Client: The target is 3-hydroxyacyl-ACP dehydratase from Mucilaginibacter: MLKNSLFAITTIARQEMVIEAVVTINADDEIFEGHFPGHPVLPGACMLQIIKEVLQEALGEQLILKKASSIKFLMQVDPTIINSLKININYKKIDASVEIIAAIMAGESACLKLKAIFVKLT

The starting nanobody, numbered sequentially, is: QVQLVESGGGLVQVGGSLRLSCVVSGSNFMLANAGWYRQAPGKRREMVADIDFDDDITYAGSVKGRFTISRDNAKKTSYLQMNNVKPEDTGVYYCRLSNFSEYWGQGTQVTVSS

Modelled complex:
């Protein structure tokens, strides 16, 4: 769980099937010592985990990634330059599955676009 | 409520140009596929151009090389640039927005005259 270690959710709102959140990245997190020395870059895996944790917070559910049908990494994030990201999620619930379309934004530029299916852990 | 409002339609001469706009409200525009469809009298509504969530673009064969779809996520607007128009391009043009749900505008008339 990366929330309150690598990142913090500063705002989160849900209206119908739309989630919008703002997160801040802790540029001093240990992960940036190894990724990469002198050139911190938010790992793509961390971006996916941020989306998962935002989704779990907004829905009040424990989730596991079942399938990612599309992942596009569009821009590297240096947390010393870009430390605030907007997380946009549209979702659809079908039984125990949660299908999403999501993007992580730095300003008006997309950093990551994702289509995925999560399942509830119960 | 999701609303789609087309503009830019009207009368255009053969070989001319026209730019259609579709302003979207009440939706997460950047996460959706955006498209343009048209319907001539007595014909079925047909796809003209589509730009998907991943920015992959598809055109109908009849407009490829003449029309260009684009979008501006900050303005929540999709555009259809129509160049070198032909009489066959006459019809009502509808913008479409889709992800888990599908939304349509009211349509804007494009009439190509000689």
């Amino acid at each position: 769980m990366l929330k309150n270690s690598l990142f913090a959710i500063t705002t989160i709102a849900r209206q119908e099937m739309v989630i919008e959140a703002v997160v801040t990245i802790n540029a001093d997190d240990e992960i940036f010592e190894g990724h990469f020395p002198g050139h911190p870059v938010l790992p793509g895996a961390c971006m996916l985990q941020i989306i998962k944790e935002v989704l779990q917070e907004a829905l009040g559910e424990q989730l596991i990634l079942k399938k990612a049908s599309s992942i596009k990494f569009l821009m590297q994030v240096d947390p010393t330059i870009i430390n605030s990201l907007k997380i946009n999620i549209n979702y659809k619930k079908i039984d125990a599955s949660v299908e999403i379309i999501a993007a992580i934004m730095a300003g008006e530029s997309a950093c990551l676009k994702l289509k995925a299916i999560f399942v509830k852990l119960t | 409520q999701v609303q789609l409002v087309e503009s830019g339609g009207g009368l255009v001469q053969v070989g001319g140009s026209l730019r259609l706009s579709c302003v979207v409200s009440g939706s997460n525009f950047m996460l959706a596929n955006a498209g343009w469809y048209r319907q001539a009298p007595g014909k079925r509504r047909e796809m003209v151009a589509d730009i998907d969530f991943d920015d992959d673009i598809t055109y109908a064969g009849s407009v490829k090389g003449r029309f260009t779809i684009s979008r501006d996520n900050a303005k929540k607007t999709s555009y259809l640039q129509m160049n070198n128009v032909k009489p066959e391009d006459t019809g009502v043009y509808y913008c479409r927005l889709s992800n888990f749900s599908e939304y349509w505008g009211q349509g804007t008339q494009v009439t190509v005259s000689s």

Consultant: All structures and binding outcomes here are computed rather than measured.

Client: What does D55Y+F100R do? Binder Asp55 forms a salt bridge with target Lys113, and binder Phe100 rests against target Asn90, Tyr91, Lys92 and Glu99 through Ile101.

Consultant: Predicted binding is much weaker, with no reliable placement of the nanobody. Tyrosine cannot keep the salt bridge, and arginine may be repelled by target Lys92. Either could be responsible.

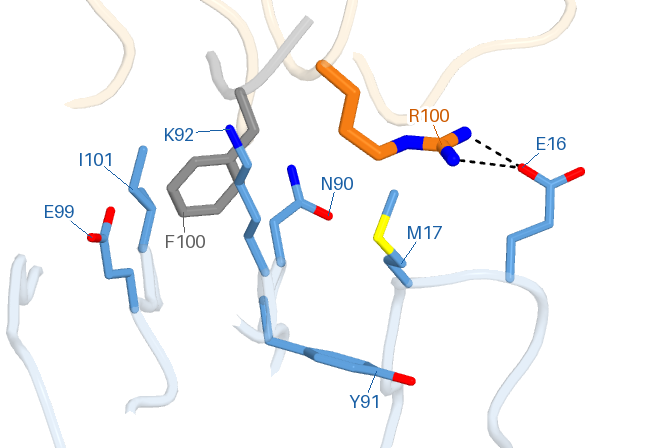
F100R near target Asn90, Lys92 and Glu99, with the old side chain gray, the new one orange and target residues blue. Dashes in these pictures mark polar contacts in a single prediction; the description keeps to bonds found in a majority of the models.

Client: And L31V+D54E? Binder Leu31 lies against target Asn88 through Asn90 and Ile101 through Ala103, while binder Asp54 touches target Lys72.

Consultant: The modelled interface improves, making this the running best. Val31 keeps target Asn88, Asn90, Ile101 and Ala102. Glu54, probably through its longer reach, gains a salt bridge to target Lys72 and a hydrogen bond to Ser70. Binder Asn99 and the Phe100 backbone also gain hydrogen bonds to target Asn90. Neither change can be credited alone.

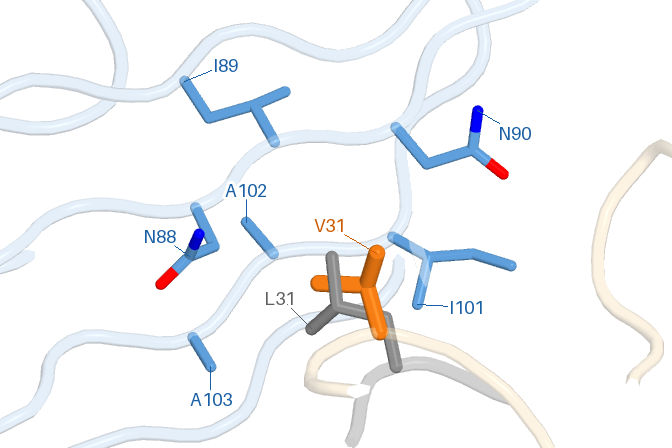
L31V beside target Asn88, Asn90 and Ile101.

Client: What about S27W+D55Y? Binder Ser27 grazes target Glu20, and Asp55 pairs with target Lys113.

Consultant: The predicted effect is strongly negative, and the pose is uncertain. Losing the charge pair is a plausible cause, though tryptophan may also be too bulky.

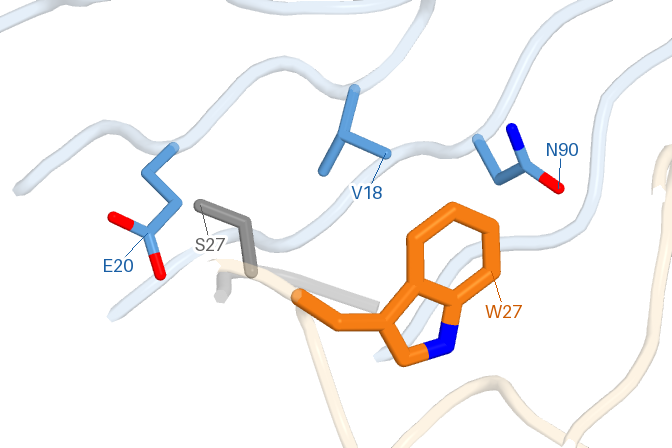
S27W, laid onto the earlier design's pose, near target Val18, Glu20 and Asn90.

Client: How does E54A+F100Y fare? Binder Glu54 bonds to target Ser70 and Lys72, and Phe100 covers the target's Asn90 to Ile101 patch.

Consultant: The modelled interface deteriorates sharply, leaving no dependable pose. Alanine cannot make glutamate's side-chain bonds, and tyrosine adds a hydroxyl that the patch may accommodate poorly.

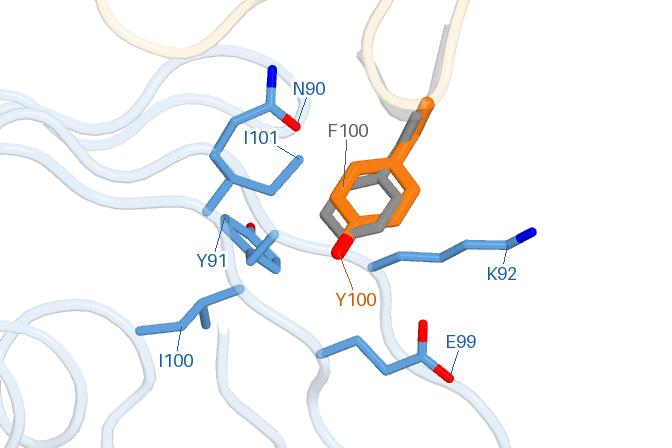
F100Y beside target Asn90, Lys92 and Ile101.

Client: Next is V31L+F53L. Binder Val31 touches target Asn88, Asn90, Ile101 and Ala102. Binder Phe53 contacts target Ile101, Lys113 and Lys115, with a backbone hydrogen bond to Lys113.

Consultant: Predicted binding is far weaker, with no settled arrangement. The starting design accommodates Leu31, so suspicion falls on losing the ring at 53, or on the combination.

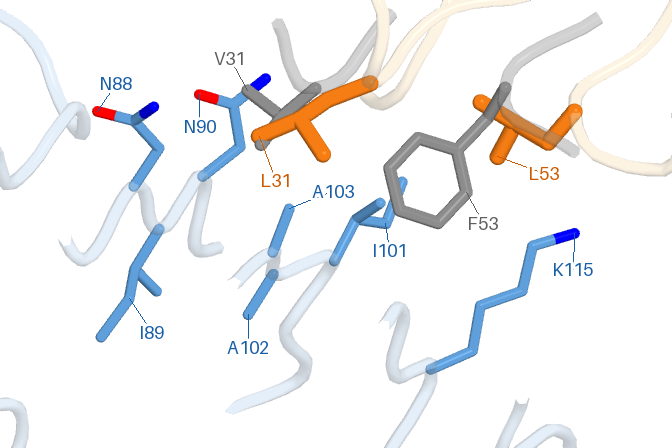
V31L+F53L near target Asn90, Ile101 and Lys115.

Client: And E54L+D55R, replacing the binder acids that pair with target Lys72 and Lys113?

Consultant: The predicted effect is heavily negative, and no credible pose emerges. Removing both negative charges and adding a positive one probably suits this lysine-rich surface poorly.

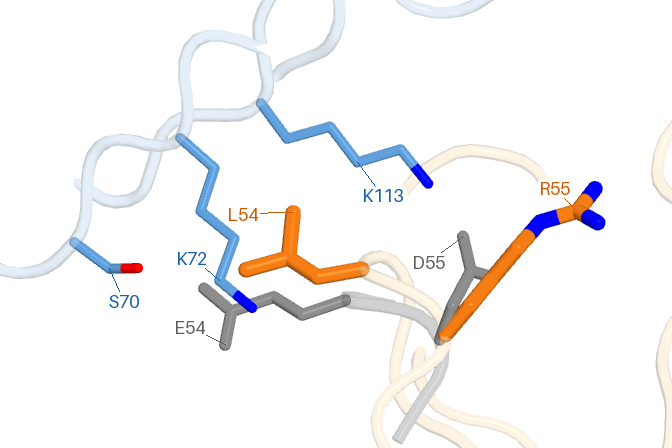
E54L+D55R near target Ser70, Lys72 and Lys113.

Client: What happens with F53A+D55K? Both original binder residues engage target Lys113, and Phe53 also meets Ile101 and Lys115.

Consultant: Predicted binding becomes much weaker, without a trustworthy pose. Alanine presumably leaves a gap where the ring was, while lysine would bring like charges together.

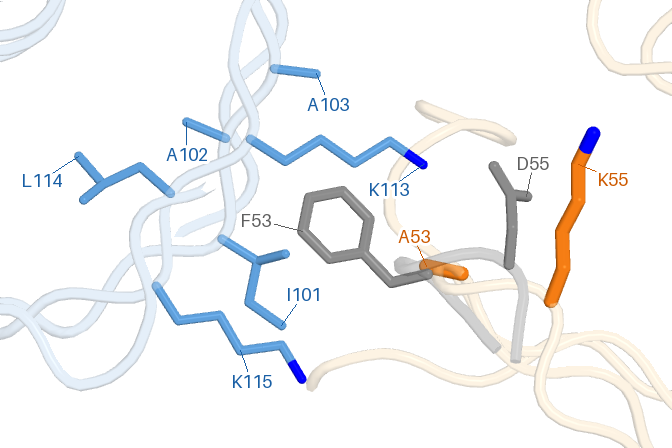
F53A+D55K near target Ile101, Lys113 and Lys115.

Client: What of V31R+F100Y? Binder Val31 and Phe100 both lean on target Asn90 and Ile101.

Consultant: The modelled interface deteriorates badly, and the nanobody's position is unresolved. Arginine may be too long for valine's site, but Tyr100 is also a suspect.

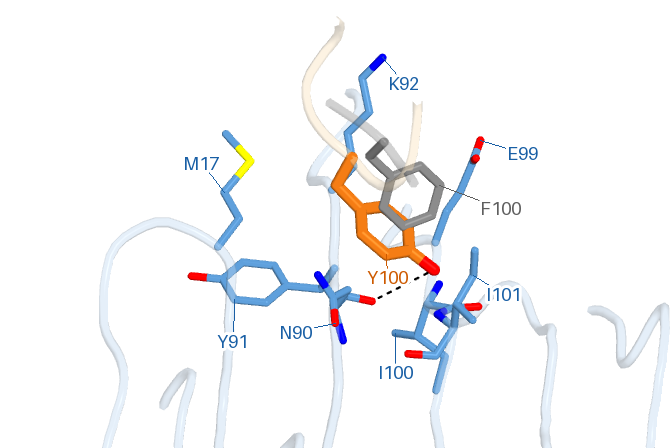
F100Y near target Met17, Asn90 and Lys92.

Client: And N28L+F100E? Binder Asn28 touches target Val18, while Phe100 contacts the patch that includes target Glu99 and Ile101.

Consultant: The predicted effect is strongly negative, with no clear pose. Leucine seems a reasonable neighbor for valine, so the likelier problem is replacing a broad nonpolar ring with an acid near target Glu99.

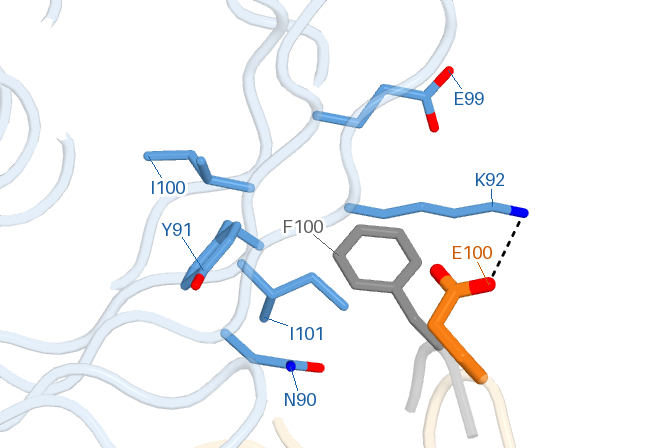
F100E beside target Lys92, Glu99 and Ile101.

Client: How about N99L+F100Y? Binder Asn99 and the Phe100 backbone both hydrogen-bond to target Asn90.

Consultant: Predicted binding is much weaker, and the pose cannot be trusted. Leucine forfeits asparagine's side-chain bond, but with Tyr100 present too, the cause stays open.

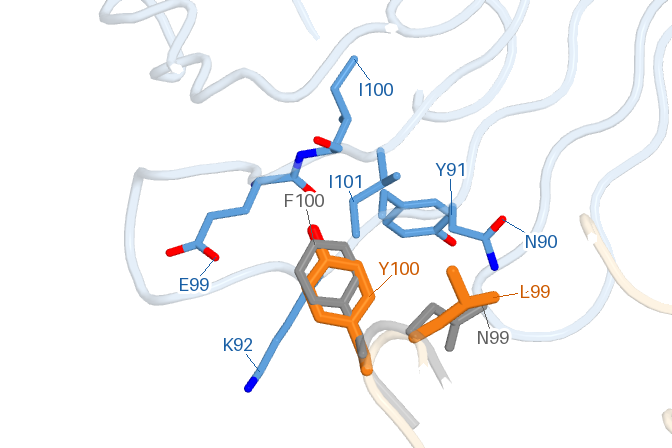
N99L+F100Y near target Asn90, Lys92 and Ile101.

Client: What about V31N+F53L? Binder Val31 sits by target Asn88, Asn90 and Ile101, and Phe53 spans target Ile101, Lys113 and Lys115.

Consultant: The modelled interface deteriorates. Asn31 hydrogen-bonds to target Asn90 and the backbones of Asn88 and Ile101. Leu53 keeps the backbone bond but loses packing against both lysines. Binder Glu54 also loses its bond to target Ser70, and binder Asn99 leaves target Asn90. Alongside Leu53, asparagine fares better than leucine at 31, perhaps because its new bonds partly compensate.

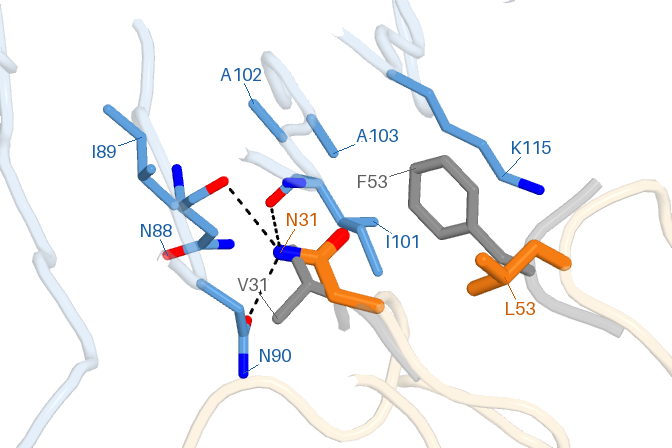
V31N+F53L near target Asn88, Asn90, Ile101 and Lys115.

Client: And F53Y+F100V? These binder phenylalanines share target Ile101, with Phe53 extending to Lys115 and Phe100 to Lys92.

Consultant: The predicted effect is severely negative, with no convincing placement. Valine probably covers too little surface, and the hydroxyl at 53 may add a penalty.

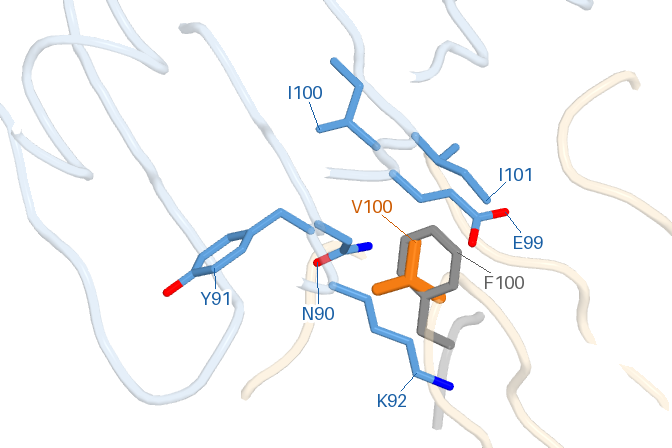
F100V beside target Asn90, Lys92 and Ile101.

Client: What does N28V+N99G do? Binder Asn28 rests on target Val18, and Asn99 hydrogen-bonds to target Asn90.

Consultant: Predicted binding is much stronger, and this becomes the running best. Val28 keeps the Val18 contact, now nonpolar against nonpolar. Gly99 only brushes target Asn90 and Ile101, and binder Met30 loses target Met105. The contacts don't explain so large a gain, though glycine might let CDR3 settle more comfortably.

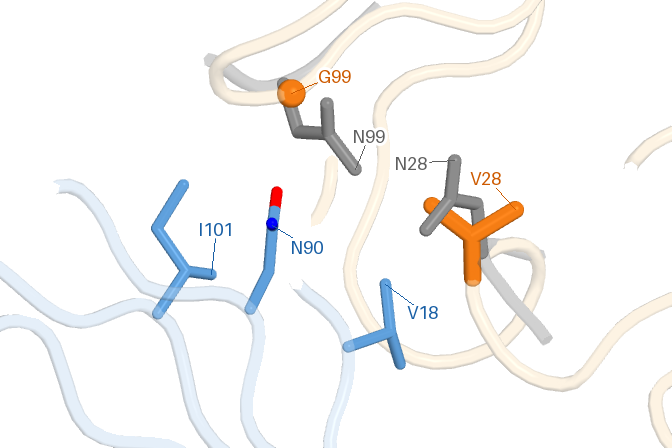
N28V+N99G near target Val18, Asn90 and Ile101.

Client: How does F53Y+F100Y fare? Binder Phe53 now touches target Ile101 through Ala103, Lys113 and Lys115, while Phe100 holds its usual patch.

Consultant: The modelled interface deteriorates greatly. Tyr100 keeps its contacts and adds a hydrogen bond to target Glu99. Binder Ser27 and Ser101 gain bonds to target Asn88 and Asn90, respectively. Tyr53, however, retains only Ile101 and the backbone bond to Lys113. The lost packing may outweigh the added bonds.

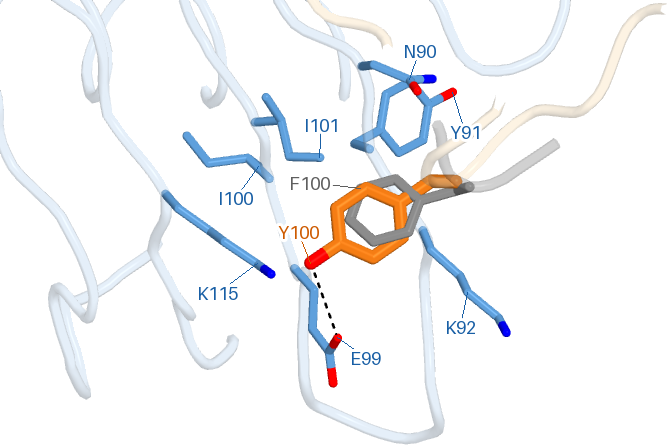
F100Y near target Asn90, Lys92 and Glu99.

Client: And F53Y+D55S? Binder Phe53 lies against target Ile101 through Ala103, Lys113 and Lys115, and Asp55 pairs with Lys113.

Consultant: Predicted binding is far weaker. Tyr53 keeps both lysines here but again loses the alanines. Ser55 hardly reaches Lys113, so the salt bridge is gone. A close approach of like charges, binder Arg71 to target Lys113, also disappears, apparently without offsetting those losses.

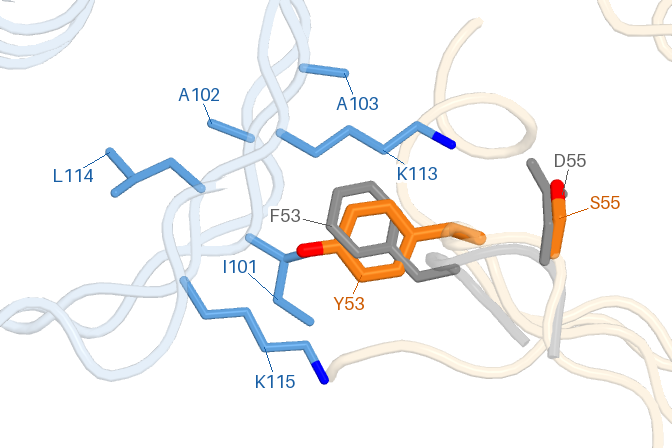
F53Y+D55S near target Ala102, Ala103 and Lys113.

Client: What about F53M+Y103H? Binder Phe53 covers that same site, and binder Tyr103 skims target Glu16.

Consultant: The predicted effect is strongly negative. Met53 holds only target Ile101 and the backbone bond to Lys113, and His103 makes no lasting contact. Since Tyr103 was peripheral, losing the ring at 53 is the likelier cause.

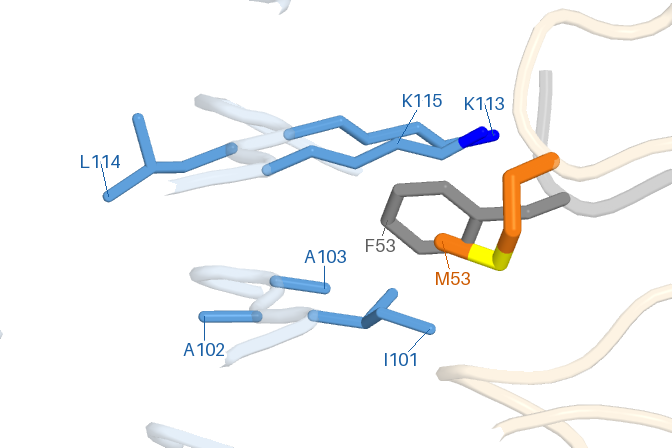
F53M near target Ile101, Lys113 and Lys115.

Client: And S27T+E54M? Binder Ser27 lightly touches target Val18, Glu20 and Asn88, while Glu54 bonds to target Ser70 and Lys72.

Consultant: Predicted binding is essentially unchanged, so the running best stays. Thr27 rests on target Glu20. Met54 lies against target Ser70, Lys72 and Lys113, with a backbone hydrogen bond to Lys72. These contacts may compensate for the lost salt bridge, suggesting that charge at 54 is not essential.

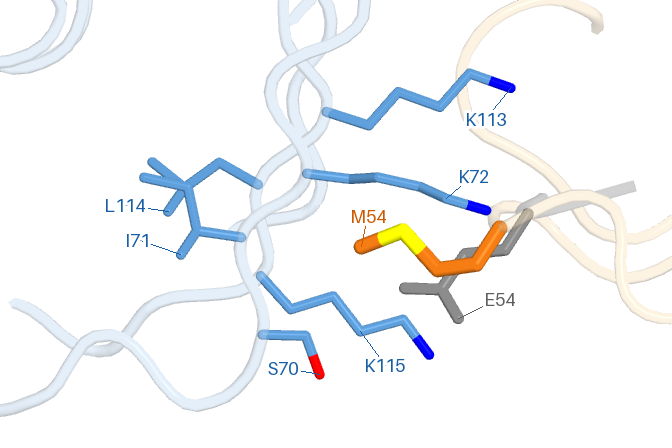
E54M beside target Ser70, Lys72 and Lys113.

Client: What does M30F+D52T do? Binder Met30 touches target Asn88, and binder Asp52 has no persistent target contact.

Consultant: The modelled interface improves, giving a new running best. Phe30 keeps Asn88 and reaches target Met105, a suitable partner for an aromatic ring. Thr52 makes no stable contact but might influence its loop. Binder Glu54 loses its bond to target Ser70, gaining a backbone hydrogen bond to Lys72 and a salt bridge to Lys115. Either change could contribute.

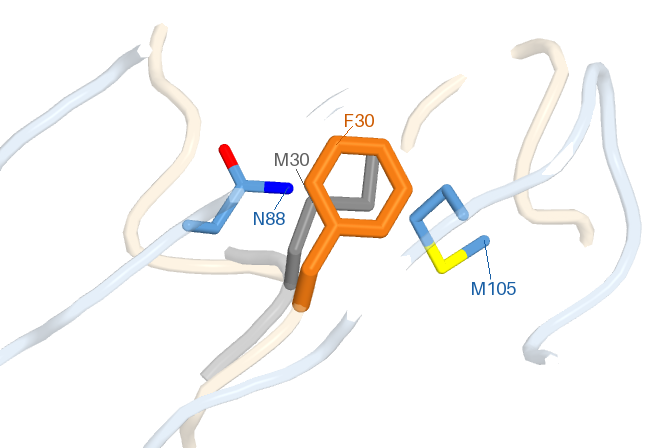
M30F beside target Asn88 and Met105.

Client: Which design is best overall?

Consultant: The one carrying N28V+M30F+L31V+D52T+D54E+N99G. Its predicted binding is much stronger than the starting design's, and its interface is modelled with confidence: QVQLVESGGGLVQVGGSLRLSCVVSGSVFFVANAGWYRQAPGKRREMVADITFEDDITYAGSVKGRFTISRDNAKKTSYLQMNNVKPEDTGVYYCRLSGFSEYWGQGTQVTVSS

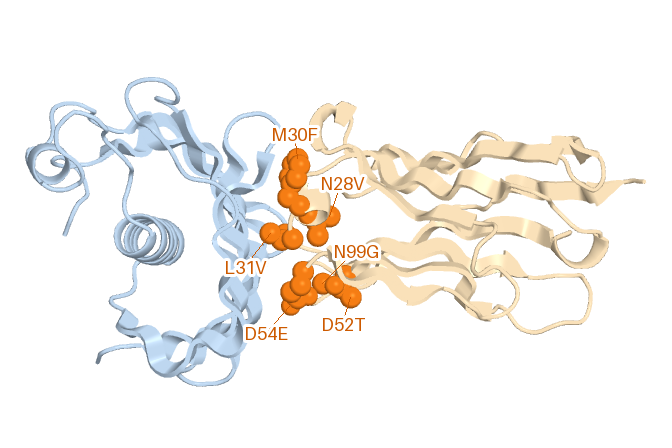
The final complex, with the target pale blue, the binder pale orange and side chains that differ from the start as orange spheres.

Client: What does this target want from a binder?

Consultant: The predictions favor nonpolar packing across its strands, with acids beside its lysines. Binder Phe53 and Phe100 appear central, sharing target Ile101 and extending toward Lys113 and Lys115 on one side, and Asn90 through Lys92 on the other. Binder Asp55 supplies the negative charge for target Lys113. Position 54 takes a long side chain near target Lys72, preferably glutamate as in the final design, although methionine appears tolerated.

In CDR1, the predictions favor Val28 against target Val18, Phe30 against Met105, and compact Val31 against Asn88, Asn90 and Ile101. Gly99 and Thr52 accompany gains despite little or no contact. Binder framework residues Asn73 and Ala74 add contact with target Glu108.

The predictions argue against replacing either central phenylalanine, even with tyrosine, against removing or reversing the charge at 55, and against trading packing for extra hydrogen bonds. Because the changes come in pairs, these preferences are inferences from recurring patterns and contacts.